User: What is the target, and where does the binder sit?

Reply: It is HmoA, a bacterial heme-degrading monooxygenase. The site is a helical surface of mostly small residues, bordered by charged ones.

User: Here is the target: MIHIWATVEIGDLEKFVGVFATAGARARRQHGSRSSRVFAVPGDPSQVRVLFEWDSREAFEGFLNDPEVRATMQSSGTVGRPDFLFLDALADLPG

And the starting 65-residue minibinder: MTTNEYFDRLDRVIEEAGIEDPEKRRRKLMTLDMMEAEKYLKSGGNMSDEQKEEFLKIAKAFLEQ

The predicted pose of the binder on its target:
Amino acid sequence: MIHIWATVEIGDLEKFVGVFATAGARARRQHGSRSSRVFAVPGDPSQVRVLFEWDSREAFEGFLNDPEVRATMQSSGTVGRPDFLFLDALADLPG
Amino acid sequence: MTTNEYFDRLDRVIEEAGIEDPEKRRRKLMTLDMMEAEKYLKSGGNMSDEQKEEFLKIAKAFLEQ
Repeated sequence: MIHIWATVEIGDLEKFVGVFATAGARARRQHGSRSSRVFAVPGDPSQVRVLFEWDSREAFEGFLNDPEVRATMQSSGTVGRPDFLFLDALADLPG
Repeated sequence: MTTNEYFDRLDRVIEEAGIEDPEKRRRKLMTLDMMEAEKYLKSGGNMSDEQKEEFLKIAKAFLEQ
């Protein structure tokens, strides 16, 4: 299991969230996404951050290379290519 | 109806439509995605069981066109 921090530029926040939560969620589930947390950037409506948990890097790359996923991302109004930072978990702490 | 059950049912609706032409399938699914997103946003980000059932019927009818 891996974590990914995505930096995403978008043109329309409502459109992005709508697609991300429906067709996007369905596609991620099919490819082995375990969870997604989506964050707005205060003061910058063109920017979104997503913290993903995926089964593996291979699963995530398979997701990105799926032509239907590419079509869904275009529908969401994502501008350009998101930046992905791959992360290893060090700790899960109560406070 | 859980979100996972809804996704499974929508997958079956799409599969049963049997659209063979990849380009036609892509265009129809992109339109369906936008219809679904609109319904989701109008629900306030939490579609009820009735709204999920309604969308599944809409999806079936749309894909059969």

How are variants judged?

Reply: Each carries swaps in the binder and is compared with the template, the best design so far. All structures and binding outcomes here are computed predictions, not measurements.

User: Phe7 rests against target Ala25, Arg26 and Arg29, Asp8 pairs with that Arg29, and Glu36 touches target Thr22. Do tyrosine in place of Phe7, tryptophan in place of Asp8 and histidine in place of Glu36 leave binding unchanged?

Reply: No, predicted binding drops sharply, with no reliable pose. Losing the aspartate's salt bridge may contribute.

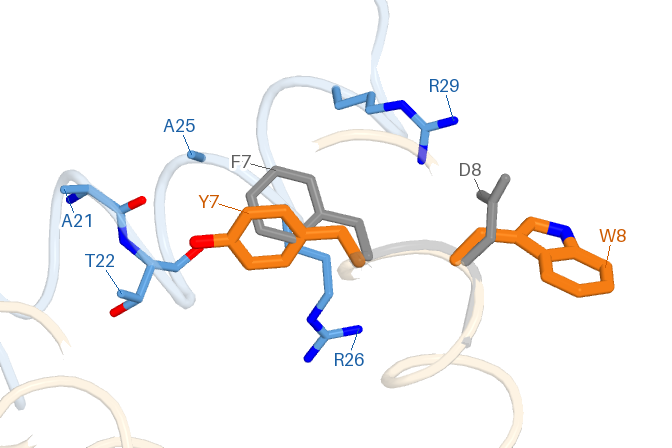
Tyr7 and Trp8 are overlaid on the template near target Arg26 and Arg29, with old side chains gray, new ones orange and target residues blue. In every panel, a dashed line is a polar contact in that particular model; a bond that most other predictions lack is treated as absent in the text.

User: Asp11 bonds with target Arg26 and Gln30, and Ile14 grazes that arginine. How's binding affected by asparagine in place of Asp11 and phenylalanine in place of Ile14?

Reply: Very negatively, in the prediction. Docking becomes uncertain, perhaps because neutral asparagine cannot keep the salt bridge.

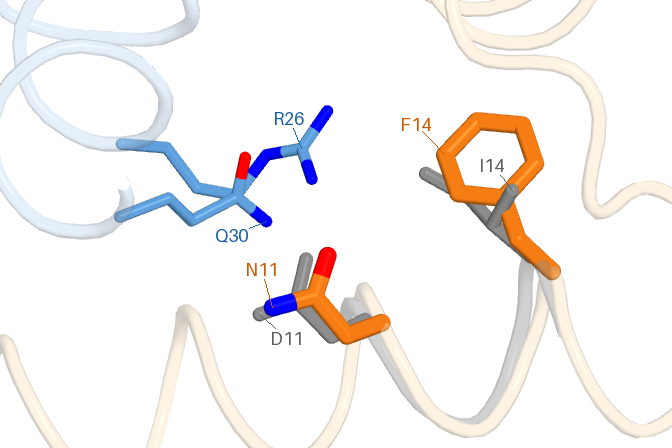
Asn11 and Phe14 are overlaid near target Arg26 and Gln30.

User: Met34 touches target Lys15 and Ser75, while Ala17 has no steady partner. Do tyrosine in place of Phe7, valine in place of Ala17 and phenylalanine in place of Met34 strengthen or weaken the complex?

Reply: They greatly weaken the modelled complex, leaving no dependable contacts to explain why.

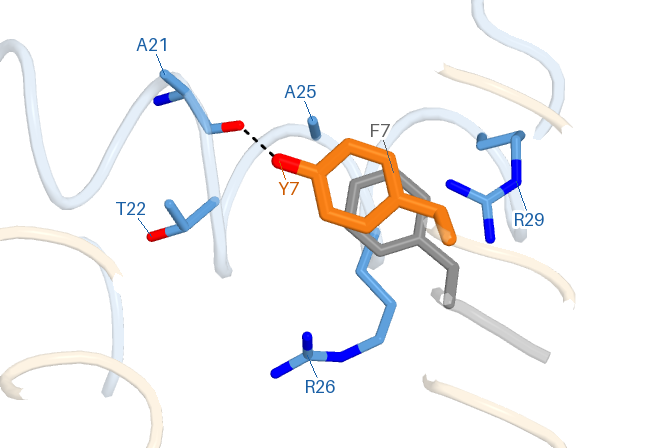
Tyr7 appears with target Ala25, Arg26 and Arg29.

User: Met30 meets target Ala71, Asp33 hydrogen-bonds to target Thr72, and Tyr40 covers target Ala21 and Thr22. Do asparagine in place of Met30, threonine in place of Asp33 and isoleucine in place of Tyr40 leave binding unchanged?

Reply: No, expected binding falls steeply. No clear pose emerges, possibly because packing suffers along the binder's second helix.

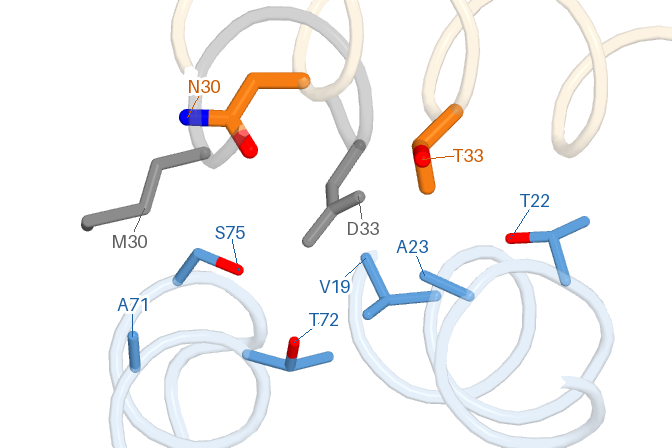
Thr33 and Asn30 appear with target Ala71 and Thr72.

User: Ala37 lies against target Gly18 and Val19. How's binding affected by aspartate in place of Ile14, glutamine in place of Ala37 and tryptophan in place of Tyr40?

Reply: The predicted effect is strongly negative, with placement unresolved. Glutamine may not fit where alanine does.

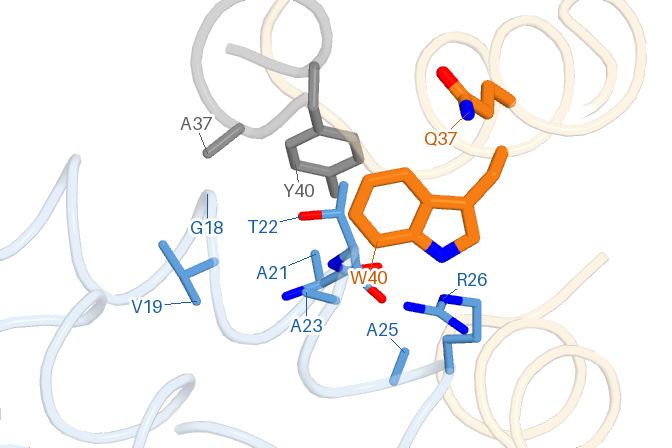
Trp40 and Gln37 are overlaid near target Gly18, Val19 and Thr22.

User: Do just threonine in place of Asp33 and methionine in place of Tyr40, at target Thr72 and Thr22 respectively, strengthen or weaken the complex?

Reply: They weaken it severely in the model, which finds no convincing pose. The carboxylate, the aromatic ring or both may matter.

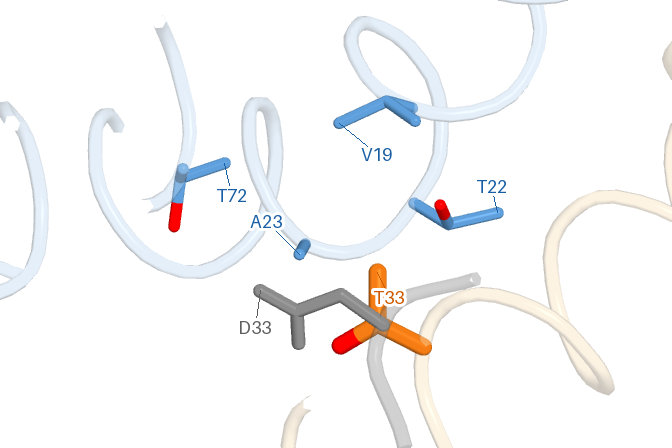
Thr33 appears with target Ala23 and Thr72.

User: Returning to the methionines on target Ala71 and Lys15, do isoleucine in place of Met30 and glutamate in place of Met34 leave binding unchanged?

Reply: No, predicted binding rises greatly, and this becomes the template. Ile30 spans target Ala71, Gln74 and Ser75, while Glu34 forms a salt bridge with target Lys15. Binder Arg26 and Asp33 gain hydrogen bonds to target Gln74 and Ser75, respectively. Broader packing and charge pairing could both help.

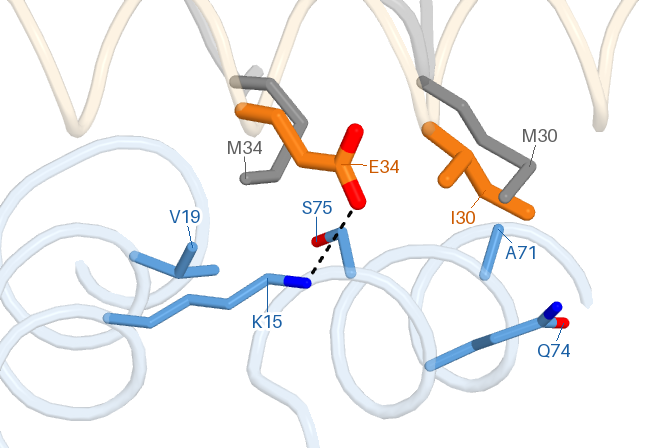
Ile30 and Glu34 appear with target Lys15, Ala71, Gln74 and Ser75.

User: Leu41 contacts target Glu14 and Gly18. How's binding affected by glutamate in place of Phe7, glutamine in place of Ile30 and arginine in place of Leu41?

Reply: Very negatively, as computed. The pose is uncertain, plausibly because polar groups replace hydrophobic packing.

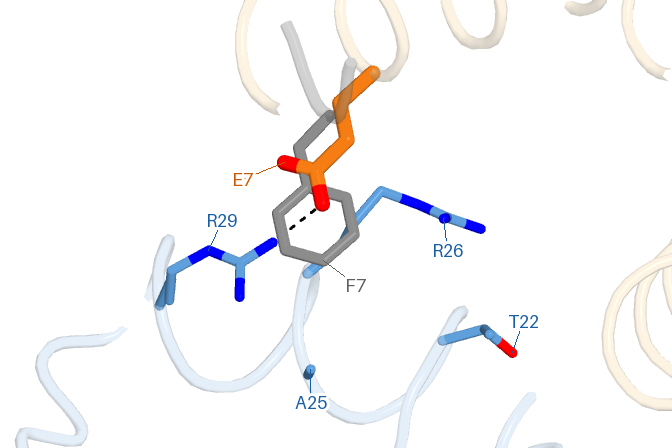
Glu7 appears with target Ala25, Arg26 and Arg29.

User: Do phenylalanine in place of Glu34, target Lys15's partner, and methionine in place of Ala37, beside target Gly18, strengthen or weaken the complex?

Reply: The predicted complex is much weaker, without a trustworthy pose. Lost charge pairing and crowding are both plausible causes.

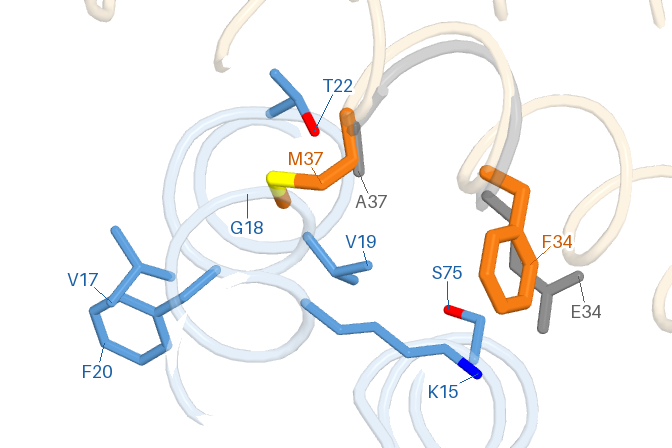
Met37 and Phe34 are overlaid near target Lys15, Gly18 and Val19.

User: Binder Arg26 and Ile30 both reach target Gln74. Do leucine in place of Ile14, lysine in place of Arg26 and phenylalanine in place of Ile30 leave binding unchanged?

Reply: No, modelled binding goes down. Lys26 loses the hydrogen bond, and Phe30 keeps target Gln74 and Ser75 but misses Ala71. Either loss could be responsible.

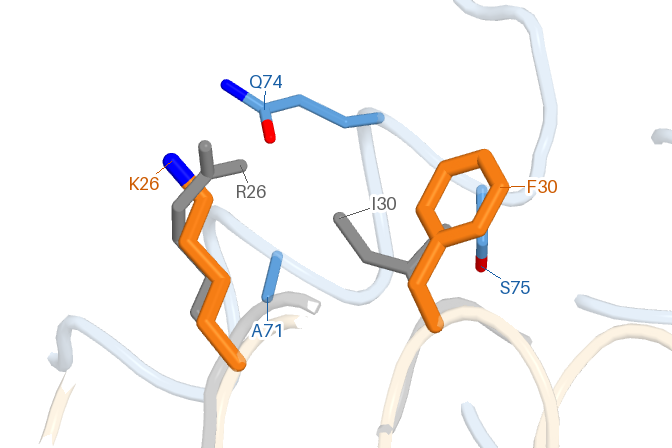
Phe30 and Lys26 appear with target Ala71, Gln74 and Ser75.

User: Asp33 bonds to target Thr72 and Ser75. How's binding affected by aspartate in place of Ile14 and glutamine in place of Asp33?

Reply: Predicted binding suffers badly. Gln33 forms its own hydrogen bonds and Asp14 pairs with target Arg70, but binder Asn4 loses target Arg29, and binder Arg25 its bridge to target Glu68. The binder may have shifted, so new contacts need not mean a better fit.

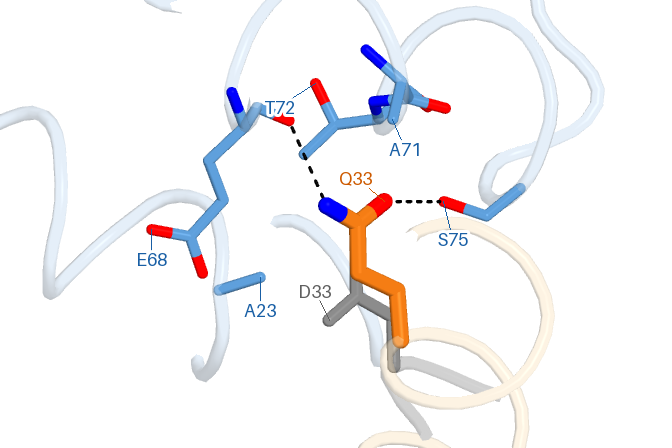
Gln33 appears with target Glu68, Thr72 and Ser75.

User: Arg25 pairs with target Glu68, while Ile58 makes no lasting target contact. Do lysine in place of Arg25 and valine in place of Ile58 strengthen or weaken the complex?

Reply: They weaken it, by prediction. The salt bridge survives, Leu29 gains target Glu68 and Phe7 loses target Arg29, which offers no clear explanation.

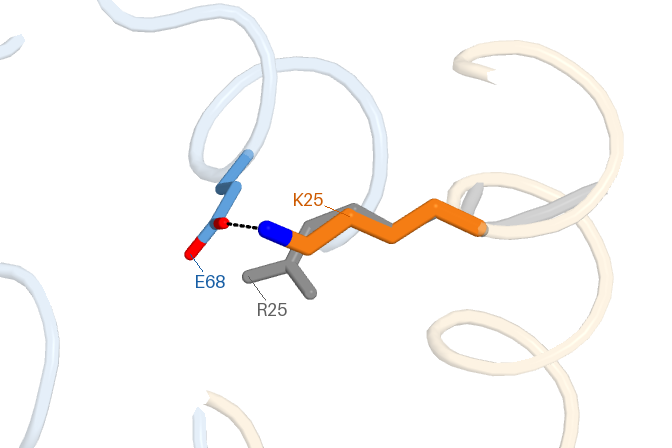
Lys25 appears with target Glu68.

User: Asn4 hydrogen-bonds to target Arg29, and binder Arg26 to target Gln74. Do tyrosine in place of Asn4 and histidine in place of Arg26 leave binding unchanged?

Reply: No, computed binding goes up, and both swaps join the template. Tyr4 lies against target Arg29, with a backbone hydrogen bond. His26 keeps the bond to target Gln74 and adds packing against Arg70 and Ala71. That may outweigh Asp33 losing target Ser75.

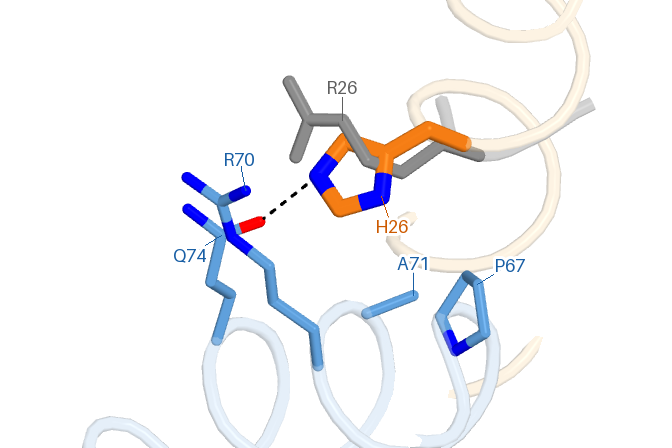
His26 appears with target Arg70, Ala71 and Gln74.

User: Asp8, His26 and Glu34 engage target Arg29, Gln74 and Lys15, respectively. How's binding affected by glutamate in place of both Asp8 and His26, with aspartate in place of Glu34?

Reply: Very negatively, the model suggests. The salt bridges and hydrogen bond at these positions vanish. Positions 8 and 34 keep their charge, so side-chain length probably matters.

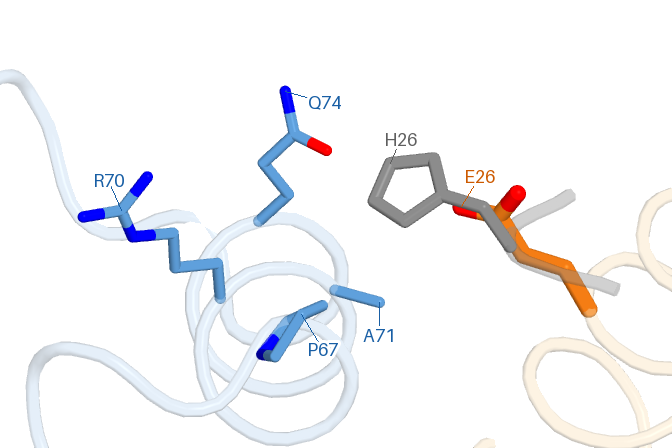
Glu26 appears with target Arg70, Ala71 and Gln74.

User: Asp33 still contacts target Ala23 and Thr72, while Glu53 lacks a steady partner. Do asparagine in place of Asp33 and glutamine in place of Glu53 strengthen or weaken the complex?

Reply: They are predicted to weaken it greatly, leaving no secure pose. Asparagine nearly matches aspartate's shape, hinting that charge matters here, though that swap is not isolated.

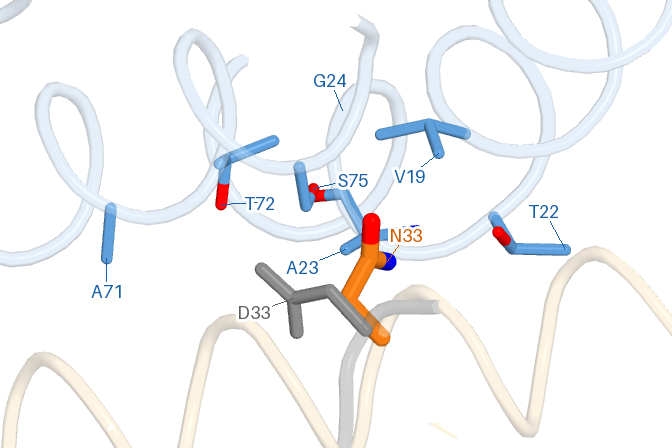
Asn33 is overlaid near target Ala23, Thr72 and Ser75.

User: Phe7, Ile30 and Glu34 touch target Ala25, Ala71 and Lys15, respectively. Do glutamate in place of Phe7, histidine in place of Ile30 and tyrosine in place of Glu34 leave binding unchanged?

Reply: No, expected binding plunges. Docking is unreliable, probably reflecting lost hydrophobic packing and charge pairing.

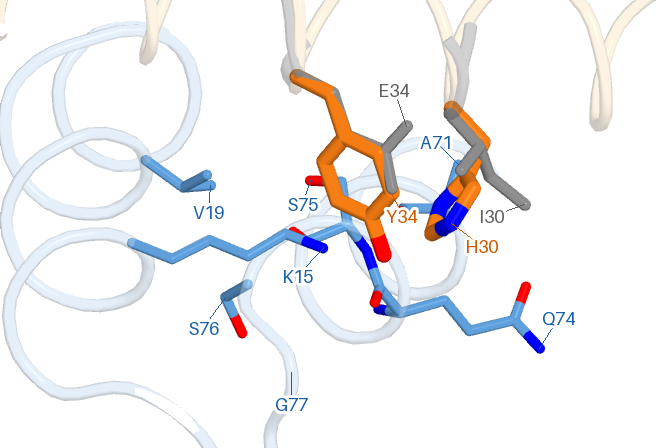
Tyr34 and His30 are overlaid near target Lys15, Ala71 and Ser75.

User: Arg25 and Leu29 contact target Glu68, while Arg12 has no regular partner. How's binding affected by lysine in place of both Arg12 and Arg25, with isoleucine in place of Leu29?

Reply: Positively, in the prediction, making this the template. Lys25 keeps the salt bridge, Ile29 settles on target Ala71, and Asp33 regains its bond to target Ser75. The helix may seat better. Lys25 also appeared in a poorer variant, so no single swap earns the credit.

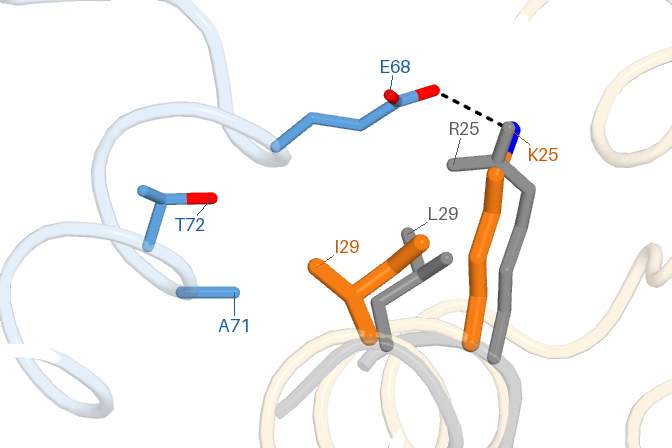
Ile29 and Lys25 appear with target Glu68, Ala71 and Thr72.

User: Does tyrosine in place of both Ile30 and Ala37, which rest on target Ala71 and Gly18 respectively, strengthen or weaken the complex?

Reply: It greatly weakens the computed complex. No firm pose remains, perhaps because the rings hold the helices apart.

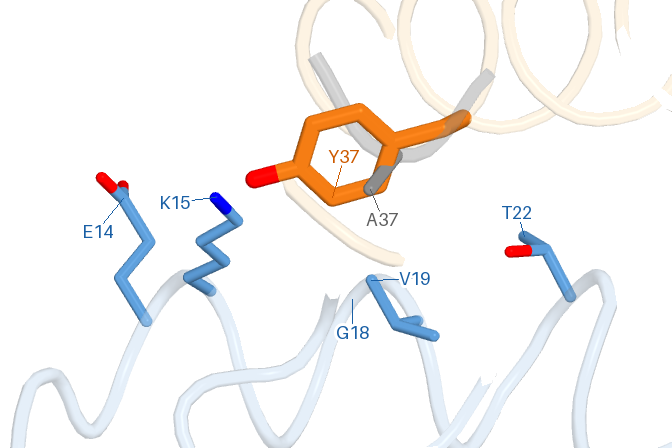
Tyr37 appears with target Gly18 and Val19.

User: Leu10 touches target Arg26, and Glu36 target Thr22. Do phenylalanine in place of Leu10 and leucine in place of Glu36 leave binding unchanged?

Reply: No, predicted binding is far lower, and the pose is too uncertain to reveal why.

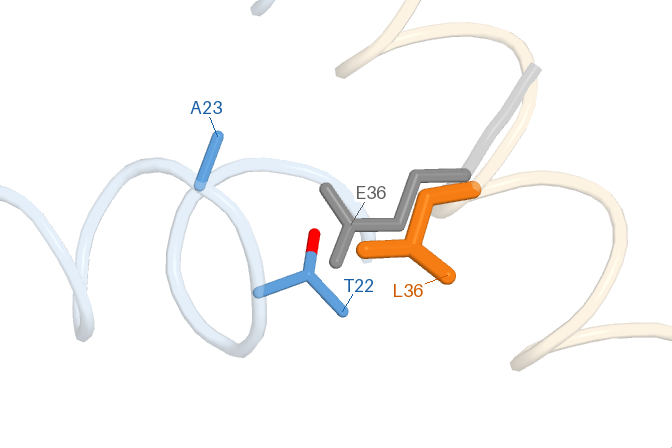
Leu36 is overlaid near target Thr22 and Ala23.

User: Which design comes out best?

Reply: The last template, carrying Tyr4, Lys12, Lys25, His26, Ile29, Ile30 and Glu34. Its interface is confidently modelled, and it is predicted to bind far better than the start.

Its sequence is: MTTYEYFDRLDKVIEEAGIEDPEKKHRKIITLDEMEAEKYLKSGGNMSDEQKEEFLKIAKAFLEQ

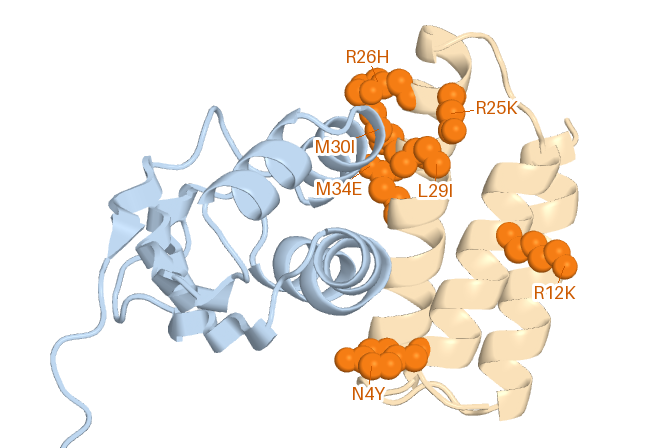
The final complex shows the target in pale blue and the binder in pale orange, with changed side chains as orange spheres.

User: What does this target want from a binder?

Reply: The predictions favor compact side chains in the centre: alanine at 37 against target Gly18 and Val19, isoleucines at 29 and 30 on target Ala71, and aspartate at 33 bonding to target Thr72 and Ser75. Around them, they favor rings at 4, 7, 26 and 40, with leucines at 10 and 41.

At the edges, they favor complementary charges of suitable reach: binder Asp8, Asp11, Lys25 and Glu34 facing target Arg29, Arg26, Glu68 and Lys15, respectively.

Because swaps always come in groups, these preferences are inferences. The predictions argue against enlarging Ala37, replacing Asp33 or Phe7, putting aromatic or polar residues at 30, and breaking the edge salt bridges.